User: The target is an anti-sigma factor antagonist from a Thermoleophilaceae bacterium, possibly just one domain of it, and the binder is a nanobody.

Target: MADGGMVGLEIEERDEVVIARLTGELDIAEATFTGEAIAAAVSTARLGLVVDCSKLEFIDSSGIAMLFSLARRLASRRQSMRVAADPEGPVARVLEIVEFERAAPVVAEPEAAITDIQSPPA

Starting nanobody: QVQLVESGGGLVQAGGSLRLSCAASGITFSASRMAWYRQDPGKQRALVARINGLGFTKYDDSVKGRFTISRDNAKNTVHLQMNSLKPEDTAVYYCNAYDSYDREDYWGQGTQVTVSS

Backbone model:
């Protein structure tokens, strides 16, 4: 029951990559709790994290700050992070405006993001 | 080892067109922000156009409407289509990749574009 009309979070682990799938709306009411839940799921032994925003309908500055905080935490632990977003969706535009790719890669396909973390370039 | 190899530069008359290409290896190309910069003698490199991993683009005002940046993730290439060229577009053009995993900028060797009147 991840959909309570605000934000939904589904966490999956796949071969040492944690996938956090977001739906609904991520704003100040949910950002801190959502960020803490994702951070708790990504143990230091994992290769990295994909935050899948491809079905997320809305994100505000609090949600963006949460994503930056996750990126800083994983970088300090030398773990990979990717954000997936639908190029035609509303979240992609926000990520472009804030230049989120300076903190972690932003990609269109969540499956490609998982593969990238599992098989980095030589 | 990261390599960025530019091609497509040359001499062209004003009003003409050129297409620059940059082949990338050693990076996760689909996740990288790609860009073209130009450098005039004695000046720092300046952004001409960039394209992020989602395909969003940004252009310097002086080239907007005349230049188009695009990427082909299957071929690990980025292109700059340069139309309606002016003598002021004469410069060395550099391919740039930013890999946020490494937090590093990578640069190609540059390709000369010369637009004669």
């Amino acid at each position: 029951m991840a959909d309570g009309g605000m934000v939904g979070l589904e966490i999956e682990e796949r071969d040492e990559v944690v996938i956090a799938r977001l739906t609904g709306e991520l704003d100040i009411a949910e950002a801190t709790f959502t960020g803490e839940a994702i951070a708790a799921a990504v143990s230091t032994a994992r290769l990295g994290l994909v935050v899948d925003c491809s079905k997320l309908e809305f994100i505000d500055s609090s949600g963006i700050a949460m994503l930056f905080s996750l990126a800083r935490r994983l970088a300090s632990r030398r773990q990979s992070m990717r954000v997936a977003a639908d190029p035609e969706g509303p979240v992609a535009r926000v990520l472009e405006i804030v230049e989120f790719e300076r903190a972690a890669p932003v990609v269109a396909e969540p499956e490609a993001a998982i593969t990238d973390i599992q098989s980095p370039p030589a | 080892q990261v390599q960025l190899v530019e091609s497509g530069g040359g001499l062209v008359q004003a009003g003409g067109s050129l297409r620059l290409s940059c082949a990338a290896s050693g990076i996760t190309f689909s996740a990288s922000r790609m860009a073209w910069y130009r450098q005039d003698p004695g000046k720092q490199r300046a952004l001409v156009a960039r394209i992020n991993g989602l395909g969003f683009t940004k252009y310097d005002d002086s080239v907007k409407g005349r230049f188009t940046i695009s990427r082909d993730n299957a071929k690990n290439t980025v292109h700059l289509q340069m139309n309606s060229l002016k003598p002021e577009d004469t410069a060395v053009y550099y391919c740039n990749a930013y890999d946020s995993y490494d937090r590093e900028d990578y640069w190609g060797q540059g390709t000369q574009v010369t637009v004669s009147s």

What is the site like?

Advisor: It combines the target's charged Arg82, Glu96, Glu99, Glu101 and Arg102 with nonpolar residues, including Ala92 and a loop from Ala104 to Ala108. Numbering is sequential along each chain, not an antibody scheme. Every structure and binding outcome here is computed, not measured.

User: Does R33P hurt the nanobody's binding?

Advisor: No, predicted binding is essentially unchanged, and the start remains the running best. In CDR1, Arg33 forms salt bridges with target Glu99 and Glu101 but lies near the positive Arg102. Proline keeps only packing against Glu101, while binder Asp105 gains a salt bridge to Arg102. That gain and reduced repulsion may offset the losses.

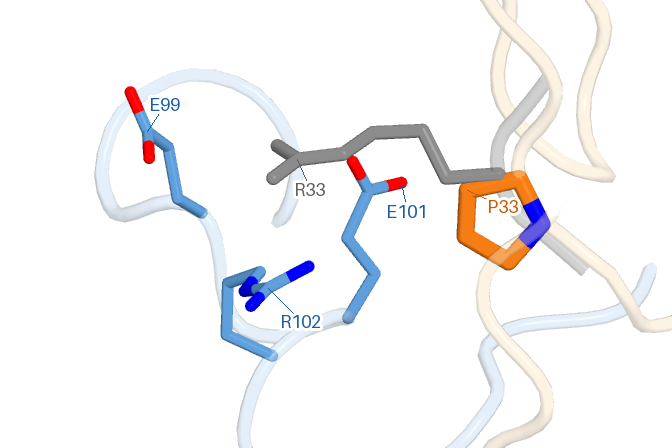
R33P with target Glu99, Glu101 and Arg102, showing the old side chain in gray, the new in orange and target residues in blue. These views use one predicted model apiece and draw its polar contacts as dashes; only those that persist from model to model count as bonds in the text.

User: How does R33N affect recognition of the target?

Advisor: Predicted recognition suffers. Asparagine cannot form Arg33's salt bridges, but neither can proline, so charge alone seems an insufficient explanation. No reliable bound structure emerges to show the difference.

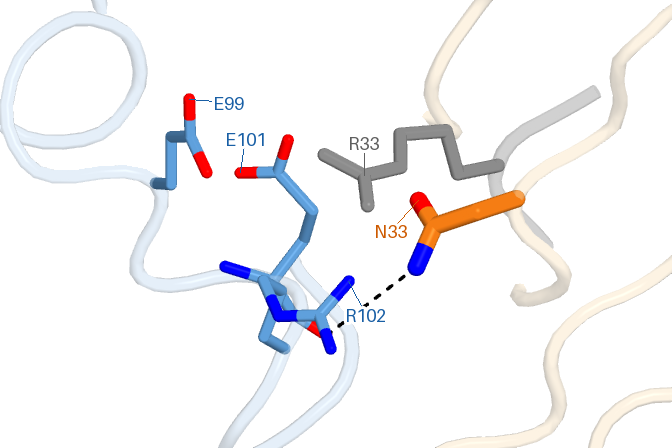
R33N beside target Glu99, Glu101 and Arg102.

User: Does G53S tend to improve or spoil binding?

Advisor: It seems to do neither in the prediction, so this trial leaves the running best alone. Gly53 in CDR2 only grazes target Val106, whereas serine hydrogen-bonds to that residue's backbone and to target Glu101. Other contacts shift, and losses such as binder Arg33's salt bridge to Glu101 may cancel the benefit.

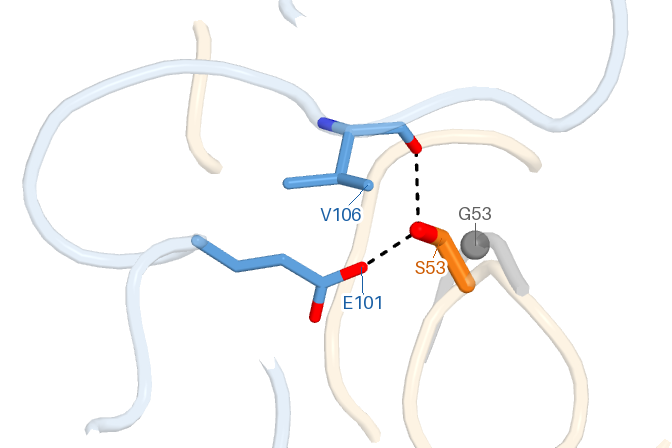
G53S with target Glu101 and Val106.

User: Does L54V hurt binding?

Advisor: Yes, it hurts predicted binding badly. Leu54 in CDR2 nestles against a nonpolar patch of target Ala85, Ala92, Val106, Val107 and Ala108. With valine, the nanobody cannot be placed reliably, perhaps because the shorter, beta-branched side chain fits that patch poorly.

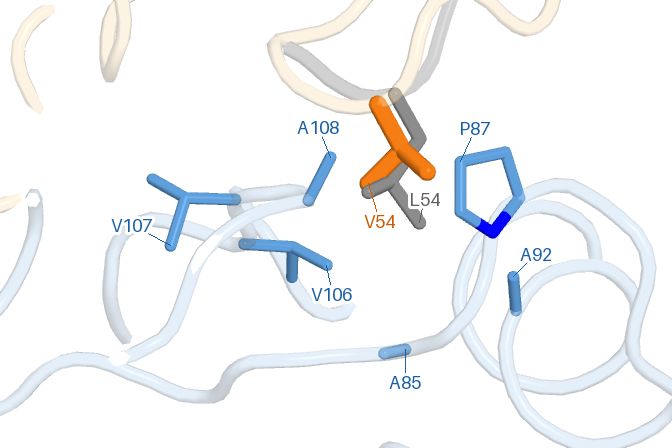
L54V among target Ala85, Pro87, Ala92 and Val106 to Ala108.

User: What does S100F do to recognition?

Advisor: Predicted recognition suffers greatly. Ser100 in CDR3 hydrogen-bonds to the backbone of target Glu101 and lies against Ala104 and Pro105. Phenylalanine lacks the hydroxyl and may be too bulky there, though its complex is too uncertain to confirm that.

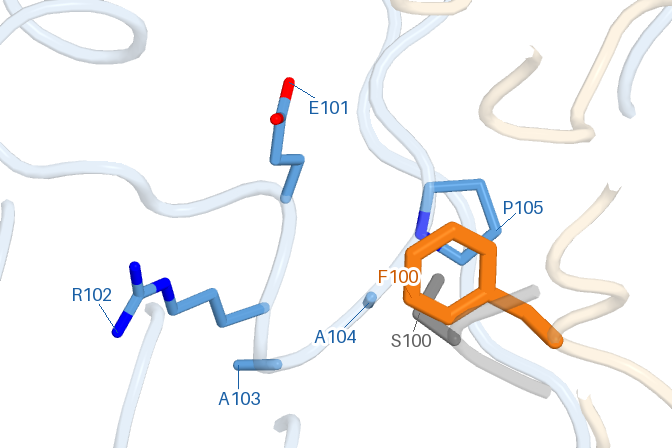
S100F with target Glu101 through Pro105.

User: Would S100N improve binding or spoil it?

Advisor: It is predicted to spoil it severely, leaving no convincing bound arrangement. Asparagine can donate hydrogen bonds, so polarity is apparently not enough. Serine's short reach may be what suits the target backbone at Glu101.

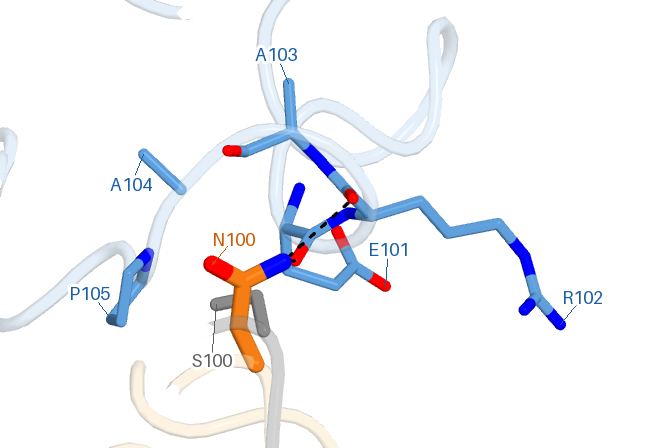
S100N with target Glu101 through Pro105.

User: Does R33K+N52T+L54F hurt binding?

Advisor: Yes, predicted binding weakens. The trial alters binder Arg33 with its salt bridges, Leu54 with its nonpolar packing, and CDR2's Asn52, which only brushes target Glu96 and Glu101. The new contacts are uncertain, and no single substitution can be blamed.

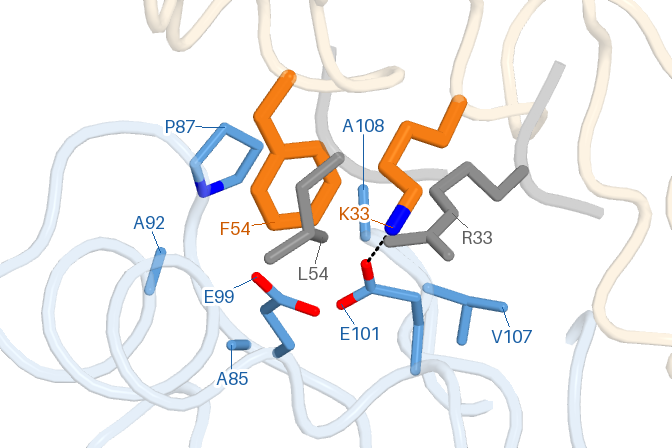
L54F and R33K with target Ala85, Pro87, Ala92, Glu99, Glu101, Val107 and Ala108.

User: Can you explain the effect of L54I on recognition?

Advisor: Predicted recognition suffers sharply, with no dependable placement on the target. Isoleucine matches leucine in size and greasiness but, like valine, branches next to the backbone. This suggests that the patch around target Ala92 and Val106 selects for shape.

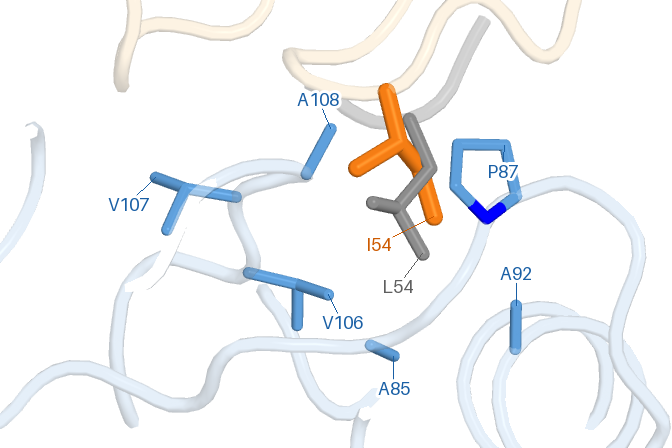
L54I among target Ala85, Pro87, Ala92 and Val106 to Ala108.

User: Is R50L likely to improve or spoil binding?

Advisor: It is expected to spoil it badly. Arg50 in CDR2 forms a salt bridge with target Glu99, which leucine cannot supply. A nonpolar group probably suits this acidic surface poorly, although there is no trustworthy structure to inspect.

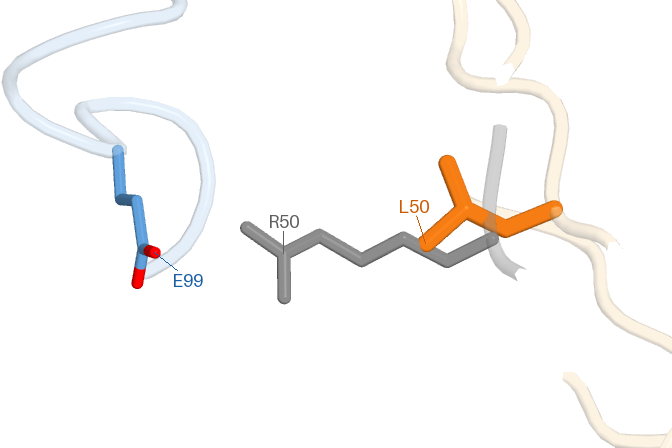
R50L beside target Glu99.

User: Does G53S+K58R+Y98F hurt binding?

Advisor: No, it helps predicted binding, and this becomes the running best. Ser53 again hydrogen-bonds to target Glu101 and Val106. In CDR2, Lys58 has no stable contact, whereas arginine forms a salt bridge with target Glu96. In CDR3, Phe98 keeps tyrosine's packing against target Arg102 but loses the hydrogen bond to its backbone. G53S alone makes little difference, but the credit cannot be divided further.

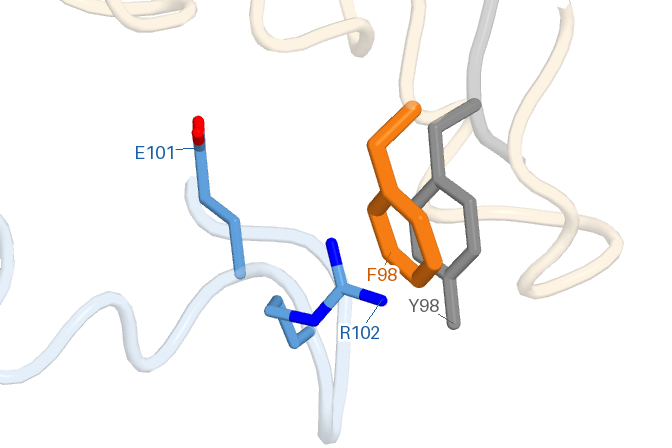
Y98F with target Glu101 and Arg102.

User: How does adding Y101E affect recognition?

Advisor: Predicted recognition improves, and the substitution is kept. In the running best, CDR3's Tyr101 rests against target Arg82, Pro105 and Asp116, hydrogen-bonding to the last. Glutamate instead forms a salt bridge with target Arg82 and a hydrogen bond with Ser80. Pairing with that positive charge is probably worth more than the ring's contacts.

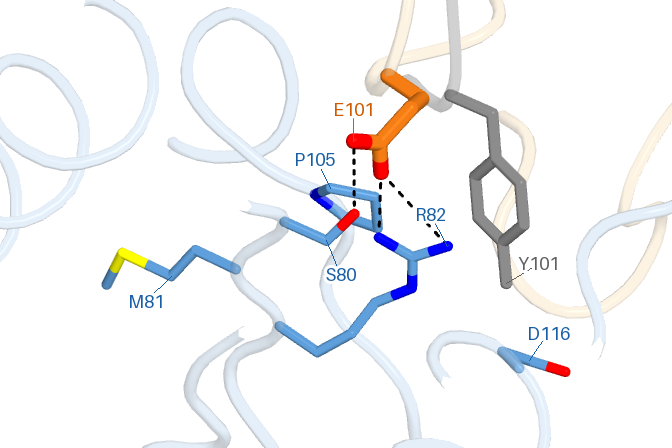
Y101E with target Ser80, Met81, Arg82, Pro105 and Asp116.

User: Does R33A tend to improve or spoil binding?

Advisor: It tends to spoil it in the prediction, so Arg33 stays. Alanine gives up the salt bridges to target Glu99 and Glu101 and hardly reaches the latter. Since the tolerated proline still sits against Glu101, the loss of contact may matter more than the loss of charge.

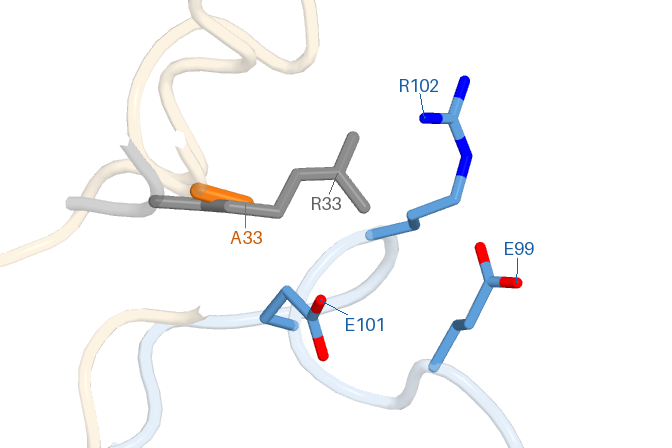
R33A beside target Glu99, Glu101 and Arg102.

User: Does N52I hurt binding?

Advisor: No, computed binding is about the same, and Asn52 stays. Isoleucine turns glancing contact with target Glu96 and Glu101 into real packing. However, binder Arg33 loses both salt bridges and Arg50 switches from target Glu99 to Glu96, so the changes may balance.

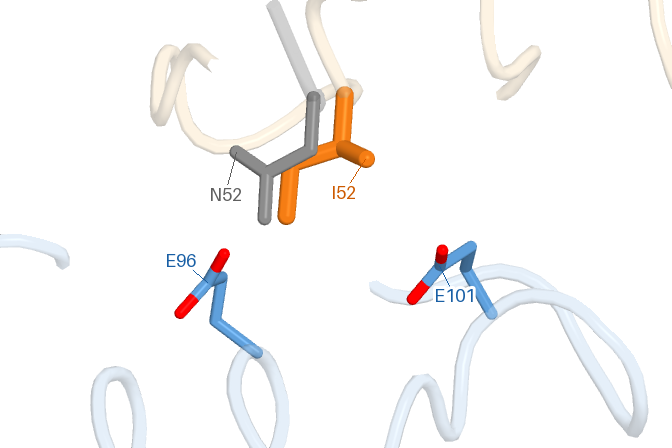
N52I with target Glu96 and Glu101.

User: What effect does A31V have on recognition?

Advisor: Modelled recognition improves, giving a new running best. Ala31 in CDR1 now only skims target Pro105, Val106 and Val107, while the larger valine presses against Pro105. Binder Ser100 gains a hydrogen bond to target Ala104's backbone, and Arg50 a salt bridge to target Glu96. A snugger fit plausibly outweighs the loss of Arg33's two salt bridges.

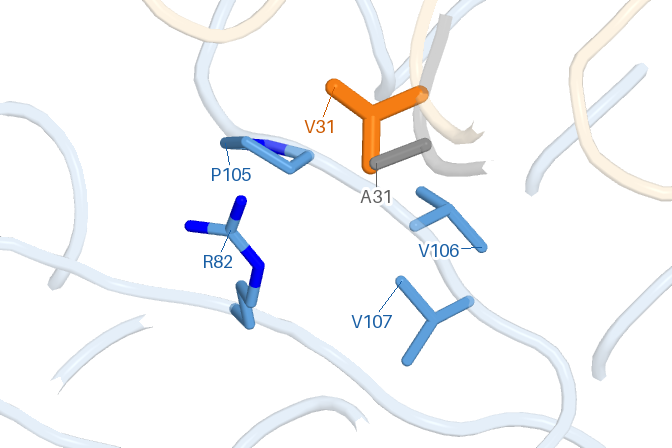
A31V with target Arg82, Pro105, Val106 and Val107.

User: Would F98R improve or spoil binding?

Advisor: It is predicted to spoil it severely. Binder Phe98 lies against target Arg102, and arginine replaces that packing with two positive charges close together. Repulsion is a likely cause, and binder Arg50's salt bridge to target Glu96 also disappears.

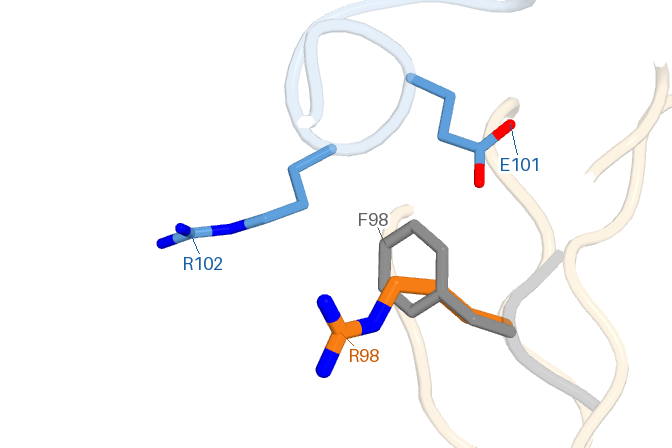
F98R with target Glu101 and Arg102.

User: Does F56V+S100R+R103S hurt binding?

Advisor: Yes, it hurts predicted binding, and the set is dropped. In CDR2, Val56 keeps phenylalanine's contacts with target Ala92 and Glu96 but not Arg93. Arg100 lies along target Arg102 to Pro105 without serine's two hydrogen bonds to the backbone. In CDR3, Ser103 loses arginine's bond to target Ala103's backbone. Binder Glu101 also loses its salt bridge to target Arg82. These polar losses may explain the decline, but this trial isolates no substitution.

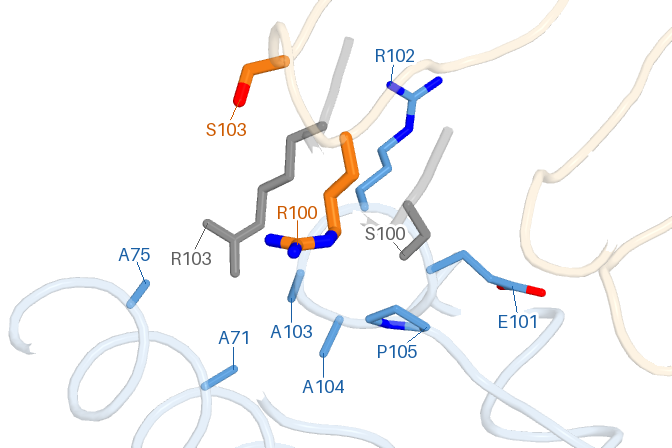
S100R and R103S with target Ala71, Ala75 and Glu101 through Pro105.

User: How does F56V alone affect recognition?

Advisor: Predicted recognition improves, and the substitution is kept. Valine again contacts target Ala92 and Glu96 while giving up Arg93. Binder Arg50 gains a hydrogen bond to target Glu96's backbone and packing against Glu99, and binder Arg33 regains its salt bridge to Glu99. The smaller side chain may let these neighbours settle. The previous decline therefore points to S100R, R103S or both.

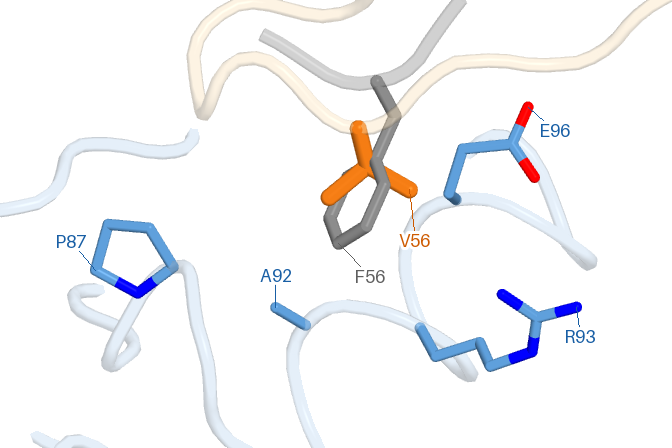
F56V with target Pro87, Ala92, Arg93 and Glu96.

User: Which design is best overall?

Advisor: It carries A31V+G53S+F56V+K58R+Y98F+Y101E. Its predicted binding is far better than the start's, and its interface is modelled with confidence.

Final nanobody: QVQLVESGGGLVQAGGSLRLSCAASGITFSVSRMAWYRQDPGKQRALVARINSLGVTRYDDSVKGRFTISRDNAKNTVHLQMNSLKPEDTAVYYCNAFDSEDREDYWGQGTQVTVSS

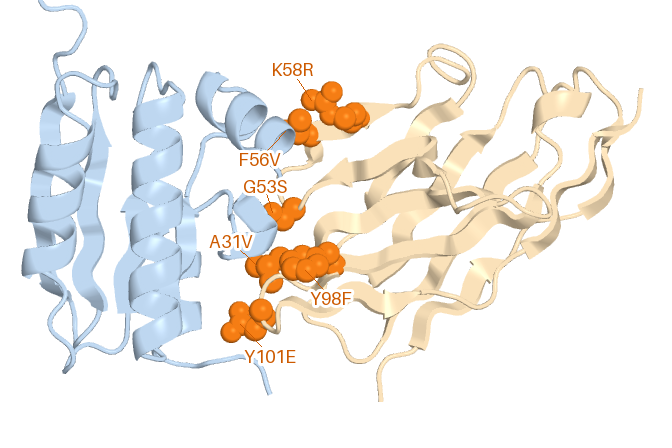
The whole final complex, with the target pale blue, the binder pale orange and side chains that differ from the start as orange spheres.

User: What does this target want from a binder?

Advisor: The predictions favor close nonpolar fits, with binder Leu54 on the patch around target Ala92 and Val106 to Ala108, Val31 against target Pro105, and the compact Val56 against target Ala92 and Glu96.

They also favor matched charges. Binder Arg33, Arg50 and Arg58 face the acidic surface around target Glu96 and Glu99, while binder Glu101 and Asp105 pair with target Arg82 and Arg102, respectively. An aromatic ring at binder position 98 covers Arg102, and binder Ser53, Ser100 and Arg103 hydrogen-bond to the target's backbone.

In the binder, the predictions argue against beta-branched residues at 54, larger replacements for Ser100, a positive charge at 98 and leucine in place of Arg50. Position 33 tolerates proline in the starting design, but alanine and asparagine are disfavored where tried.